# Nanobody variants against a bacterial AIG2-like protein

The target is a bacterial gamma-glutamylcyclotransferase AIG2-like domain-containing protein.

Target sequence: MIKIHYFYFMRVDFMSKTYTEKLFSYGTLRYEKVQIANFGRKMQGQEDVLQGFKLTTIEIKNSAVVATSGDNFHPIISYTGNPSDKVPGIVFTISKEELAQADKYEVSEYKRVNVKLNSGVNAWVYINAQDLYGNNQAKS

Starting nanobody, numbered sequentially along the chain: EVQLVESGGGVVQPGGSLRLSCVASRIISSTIEMAWYRQTPGNQRDWLATIFISGRQFYADSVKGRFTVSRDNAKNTVYLQMNSLRPEDTALYYCRDDDRGYWGQGTLVTVSS

Here is the predicted structure of the unmutated complex.
Amino acid sequence: MIKIHYFYFMRVDFMSKTYTEKLFSYGTLRYEKVQIANFGRKMQGQEDVLQGFKLTTIEIKNSAVVATSGDNFHPIISYTGNPSDKVPGIVFTISKEELAQADKYEVSEYKRVNVKLNSGVNAWVYINAQDLYGNNQAKS
Amino acid sequence: EVQLVESGGGVVQPGGSLRLSCVASRIISSTIEMAWYRQTPGNQRDWLATIFISGRQFYADSVKGRFTVSRDNAKNTVYLQMNSLRPEDTALYYCRDDDRGYWGQGTLVTVSS
Repeated sequence: MIKIHYFYFMRVDFMSKTYTEKLFSYGTLRYEKVQIANFGRKMQGQEDVLQGFKLTTIEIKNSAVVATSGDNFHPIISYTGNPSDKVPGIVFTISKEELAQADKYEVSEYKRVNVKLNSGVNAWVYINAQDLYGNNQAKS
Repeated sequence: EVQLVESGGGVVQPGGSLRLSCVASRIISSTIEMAWYRQTPGNQRDWLATIFISGRQFYADSVKGRFTVSRDNAKNTVYLQMNSLRPEDTALYYCRDDDRGYWGQGTLVTVSS
């Protein structure tokens, strides 16, 4: 009985696993090696653009993240509100479990916010943790 | 494993043109995002242009109207057409496979009289 319920639960989870989350990546989460290390799979994505943000770089000091990405300097974006500022990138469809893994990979210099992309897709994106953007998303 | 080899750099006078090529060792027809960067001595690499698999193109303000990125997936090649070159365009130019995080070795462009 317990084994039957466990097997049914495991089978339902496996067969019903859904990729409901949209993640826009302009950085190292696009890399095949980063995807395999964090998600165990190469992801397929679609091109998209985020307006109103400007890309710079930061130095990553976390040695495990640097070893995975192969780069000490990672891109980071901050909100400008200027429609001429555009960030090209790739939107991926991922599971909630994979989104949690992305949260673990992205260090404390980043925070995750929801944005609307140029395509009209609502997606998660990692931005500068010190940015005020996204703080207004909970305003009533 | 993907190798990227840039070529077409050289010495050119101000106002001149160069066409850079980036040849990949493997098929790039499924690569969503290819890009060009440049680096001057002692400075960070600057993004210049991105070309999506769809053919959509994006440019840094410093090169808009002067540089054109294109891709020929049948030849596994990305191009950067550089027109109206200026002395400040002197740099080492890199191609990048944004999907995989691979860089080319670079090709030098020198704009001087």

All structures and effects on binding here are a prediction model's presumably reasonable guesses, not measurements.

## R100K

In the starting design, which is the first template, R100 in CDR3 lies against the target's E32 and forms a salt bridge with it, close to the like-charged target K42. Owing to R100K, the complex is predicted to weaken.

The variant has no reliable docked position, so its contacts cannot be read. Lysine keeps the charge but lacks arginine's broad hydrogen-bonding head, which suggests that positive charge alone does not satisfy this site.

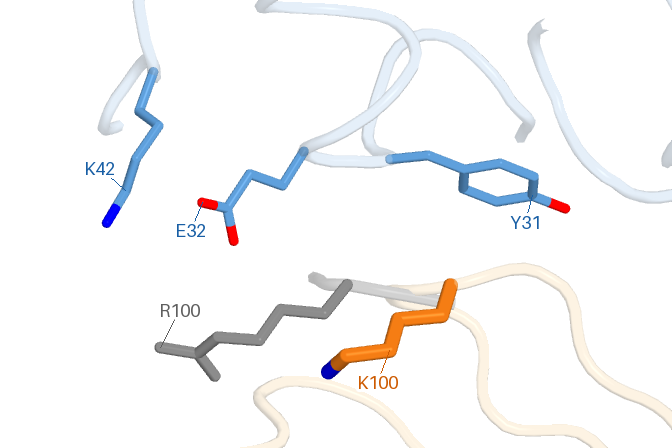
R100K near target Y31, E32 and K42, with the old side chain in gray, the new one in orange and target residues in blue. Throughout, dashed lines are the polar contacts of just the one model drawn; a bond that most other predictions lack is treated as absent in the text.

## S54E

S54 in CDR2 hydrogen-bonds to the target's E47 through both its backbone and its side chain. The S54E variant's predicted engagement with the target fades sharply.

The model cannot place this variant with confidence. Glutamate replaces a small hydrogen-bond donor with a longer, negative group, which probably repels E47.

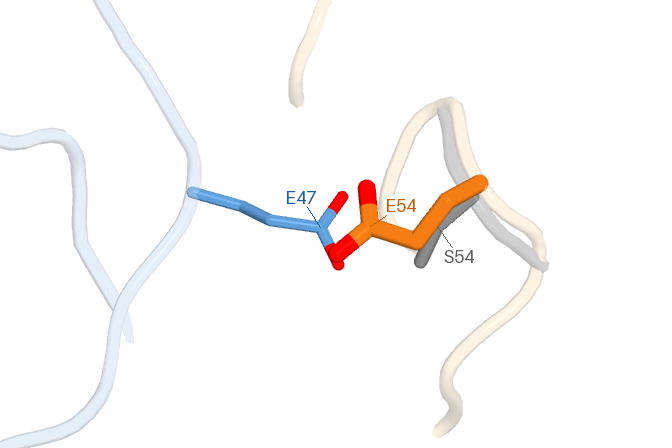
S54E beside target E47, with the variant laid onto the template's pose.

## F52L

F52 in CDR2 rests on the target's strand residues E47, V49 and P88. After F52L, the predicted affinity for the target is much lower.

No trustworthy pose emerges. Leucine is still hydrophobic, so the likely problem is shape: a smaller, branched side chain cannot cover this patch as a flat ring does.

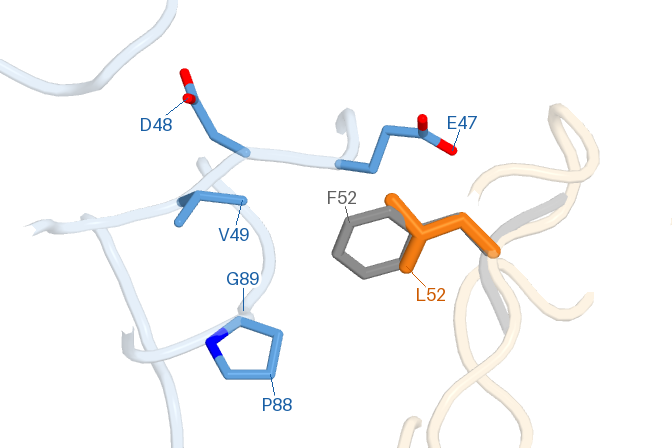
F52L overlaid on the template's pose, with target E47, D48, V49, P88 and G89.

## D99Q

D99 in CDR3 makes a backbone-to-backbone hydrogen bond with the target's E32. The predicted binding call for D99Q against the target is a gain, and this variant becomes the template.

Q99 gives up that bond and lies against target I90, while the binder's D98 gains a backbone hydrogen bond to target R30. Removing a negative charge near E32 may help, and the longer, neutral side chain may let the loop settle better.

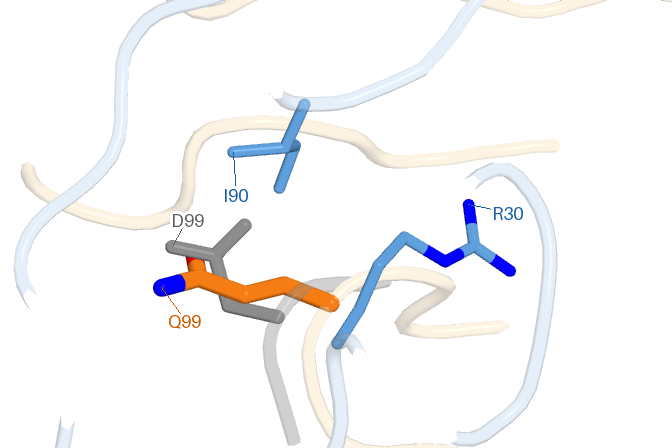
D99Q with target R30 and I90.

## R100V

In the D99Q template, the binder's R100 only grazes the target's Y31. The short version for R100V: much worse predicted binding.

The variant's placement is uncertain, and arginine's faint contact does not explain so large a loss. Valine branches next to the backbone and has no polar group, so it may distort the loop or suit the polar surroundings poorly.

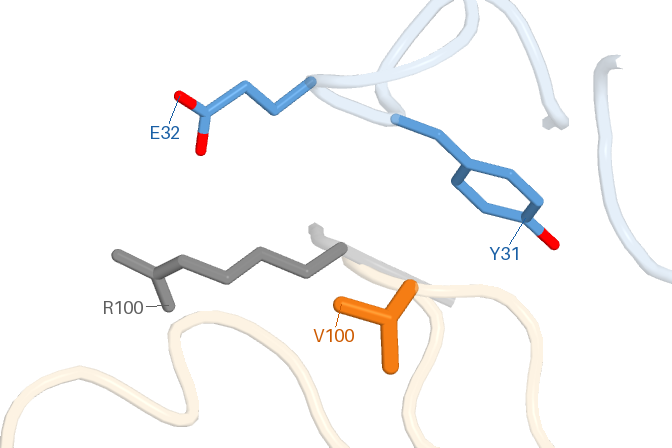
R100V near target Y31 and E32.

## E33L

E33 in CDR1 forms a salt bridge with the target's R30, hydrogen-bonds to the backbone of G89 and sits against G89 and I90. Owing to E33L, the modelled complex strengthens, and the template now carries E33L/D99Q.

L33 loses the polar bonds but covers target P88 as well as G89 and I90. This largely nonpolar patch probably suits leucine better than a carboxylate, which is costly to strip of water. The gain comes even though the binder's R56 now sits near the like-charged target K86.

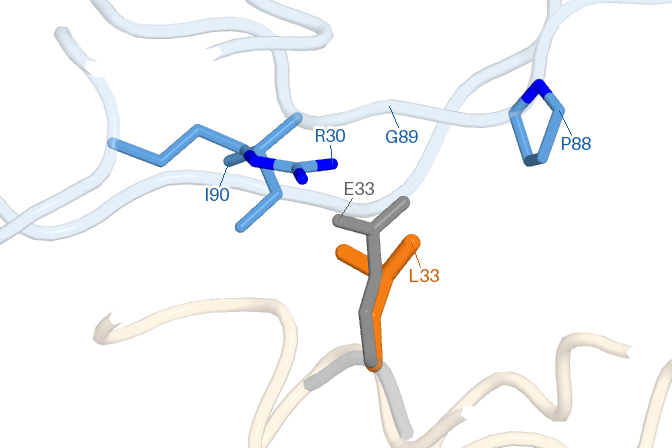
E33L with target R30, P88, G89 and I90.

## L33I

The binder's new L33 rests against target P88, G89 and I90. The L33I variant's predicted engagement with the target remains about steady, and the template keeps leucine.

I33 holds on to G89 and I90 but not P88. The binder's F52 picks up target D48, while its F58 loses a contact with target K86. Either aliphatic shape appears to serve here.

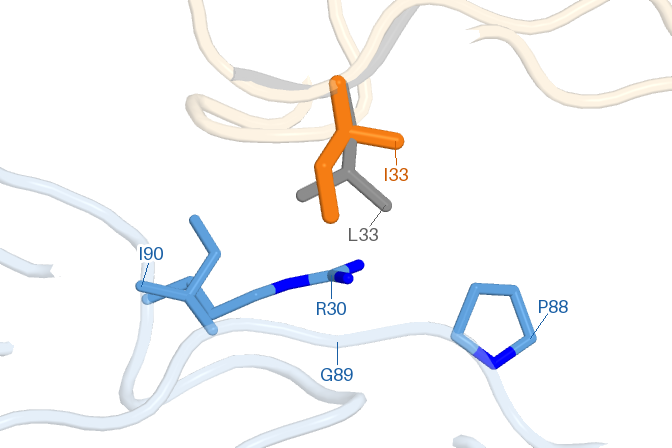
L33I with target R30, P88, G89 and I90.

## I53H

I53 in CDR2 makes only glancing contact with the target's E47. After I53H, the predicted affinity for the target is about the same, and the mutation is not kept.

H53 is just as marginal a contact, which probably explains the tolerance. A salt bridge appears between binder D61 and target K54, without an evident net benefit.

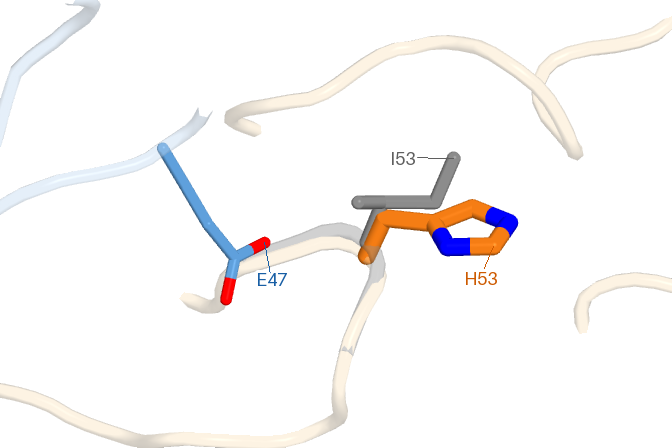
I53H beside target E47.

## G101Y

G101 in CDR3 just brushes the target's Y31. The predicted binding call for G101Y against the target is a loss.

Y101 reaches target Y31, K33, S69 and G70, and the binder's Q99 gains a backbone-to-backbone hydrogen bond with target E32. However, binder L33 leaves target P88, and binder D98 loses its backbone bond to target R30. The bulky ring seems to win its contacts by shifting the binder off more useful ones.

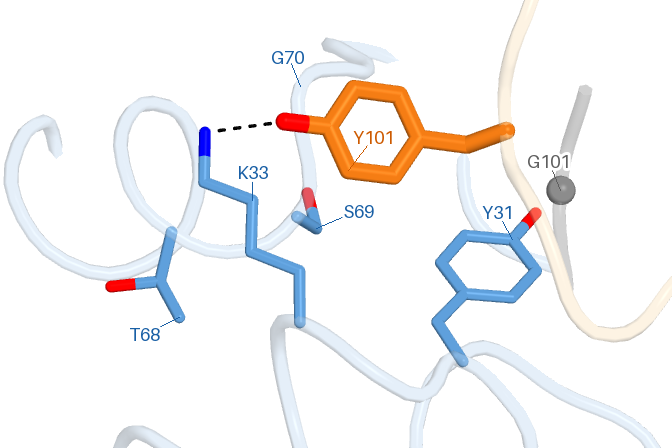
G101Y with target Y31, K33, T68, S69 and G70.

## R100N

In the E33L/D99Q template, the binder's R100 again lies against the target's E32 and forms a salt bridge with it. The short version for R100N: better predicted binding. The mutation joins the template.

N100 trades the salt bridge for a hydrogen bond to the backbone of E32. A short amide may fix the loop more precisely than a long, flexible arginine or lysine, while supplying the polar group that valine lacks.

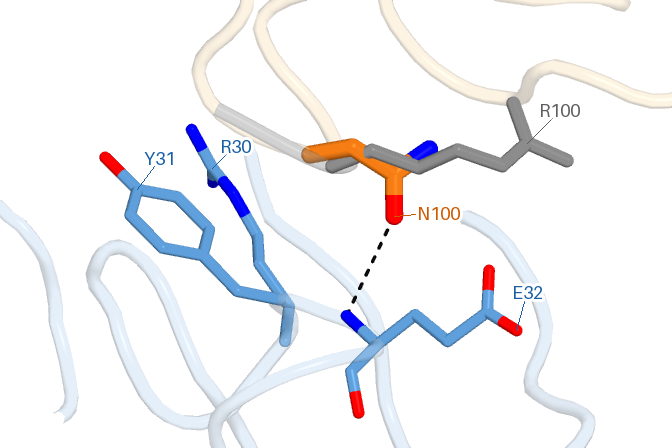
R100N with target R30, Y31 and E32.

## D98Y

D98 in CDR3 holds the target's R30 through a salt bridge and a backbone hydrogen bond. Owing to D98Y, the complex is predicted to weaken greatly.

The model finds no convincing pose. Tyrosine adds bulk and removes the charge, which may matter especially because E33L has already taken away R30's other acidic partner on the binder.

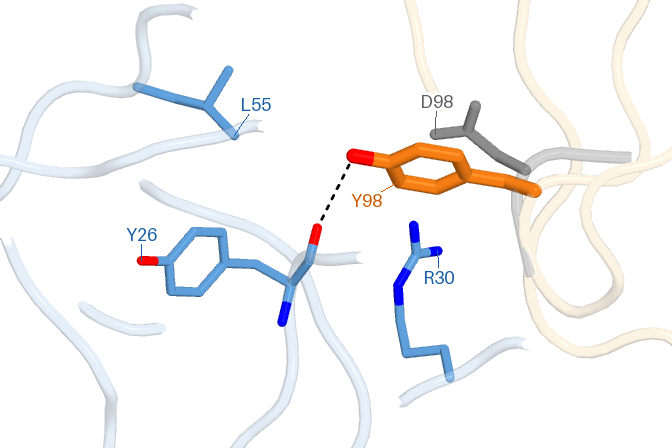
D98Y with target Y26, R30 and L55.

## N100S

The binder's N100 hydrogen-bonds to the backbone of the target's E32. The N100S variant's predicted engagement with the target fades steeply.

S100 loses that bond and hardly reaches target Y31. New contacts do not compensate: binder Q44 meets target F73, binder R96 leans on Y31, and binder Q99 bonds backbone to backbone with Y31. Serine is probably too short to stand in for asparagine, so being small and polar is not enough.

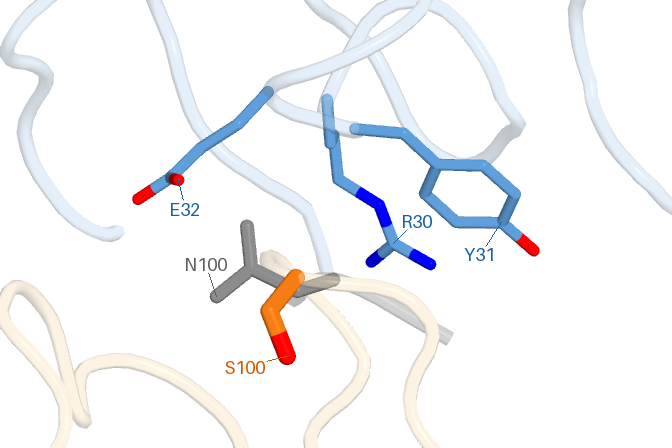
N100S with target R30, Y31 and E32.

## F52K

The binder's F52 still covers target E47, V49 and P88. After F52K, the predicted affinity for the target is far lower.

This variant has no dependable pose. Lysine could in principle pair with E47, but a thin, charged chain is probably a poor substitute for a ring over V49 and P88.

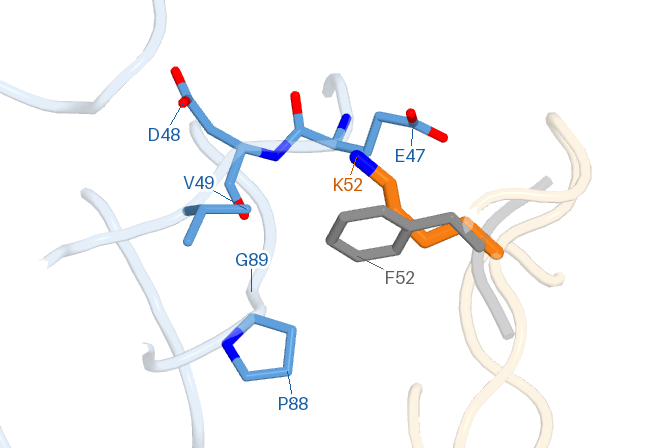
F52K laid onto the template's pose, with target E47, D48, V49, P88 and G89.

## F52Y

This mutation adds a hydroxyl to the binder's F52 ring, which lies on target E47, V49 and P88. The predicted binding call for F52Y against the target is a loss, though a milder one than with leucine or lysine.

Y52 keeps the packing and hydrogen-bonds to the backbone of target D48 and G89. Meanwhile, binder L33 loses target P88 and meets R30, and binder R56 moves away from target K86. The ring probably preserves the fit, but making room for the hydroxyl and burying it may cost more than the new bonds return.

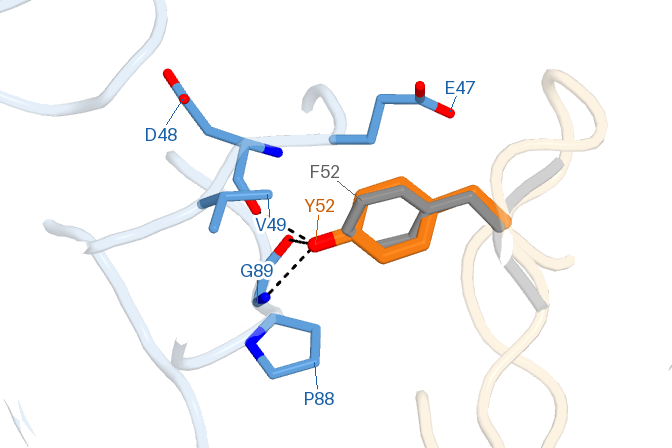
F52Y with target E47, D48, V49, P88 and G89.

## I53V

The binder's I53 remains at the margin of the interface, scarcely touching target E47. The short version for I53V: essentially no change in predicted binding, so isoleucine stays.

V53 also only skims E47. Together with I53H, this suggests that the side chain contributes little.

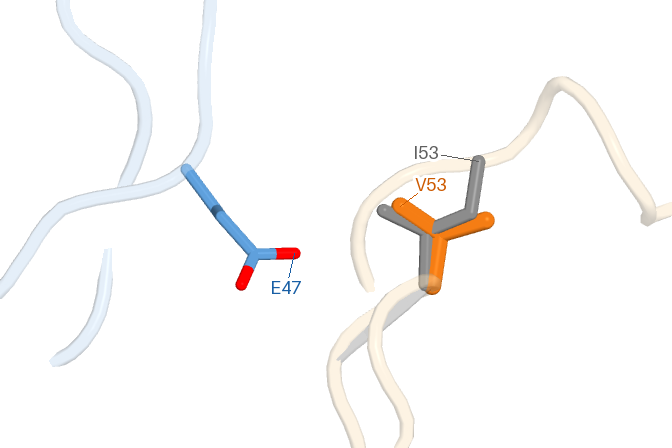
I53V beside target E47.

## The resulting design

The best design overall carries E33L/D99Q/R100N. Its predicted binding is far better than that of the starting nanobody, and its interface is modelled with confidence.

Final sequence: EVQLVESGGGVVQPGGSLRLSCVASRIISSTILMAWYRQTPGNQRDWLATIFISGRQFYADSVKGRFTVSRDNAKNTVYLQMNSLRPEDTALYYCRDDQNGYWGQGTLVTVSS

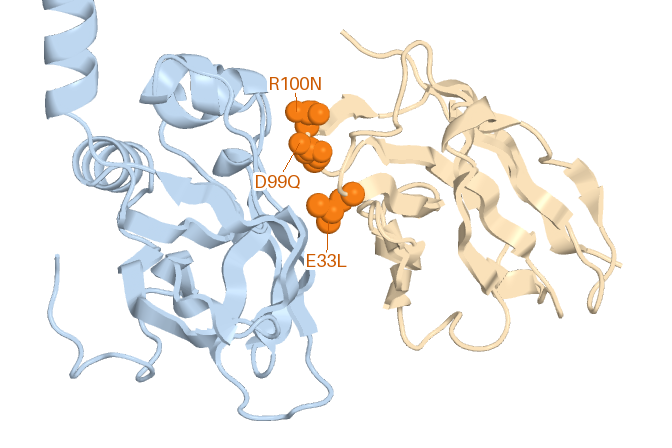
The whole final complex, with the target in pale blue, the binder in pale orange and the side chains that differ from the start as orange spheres.

## What this target wants from a binder

On the target's strands, the predictions favor close, mostly nonpolar packing. Phenylalanine at binder position 52 covers E47, V49 and P88 and outperforms leucine, lysine and tyrosine. Leucine or isoleucine suits position 33, against G89 and I90. The binder's I32, T50 and F58 complete this surface but are untested. Its S54 supplies hydrogen bonds to target E47, while position 53 is tolerant.

Around the target's R30, Y31 and E32, the predictions favor precisely placed polar groups in CDR3: aspartate at 98 for R30, glutamine at 99 reaching across to I90, and asparagine at 100 for the E32 backbone. The binder's R96, also untested, hydrogen-bonds to target Y31.

The predictions disfavor glutamate at binder positions 33 and 54, tyrosine at 98 and 101, and lysine, valine or serine at 100. Extra contacts are no guarantee of a gain, and a salt bridge can be worth giving up for a side chain that fits its patch better.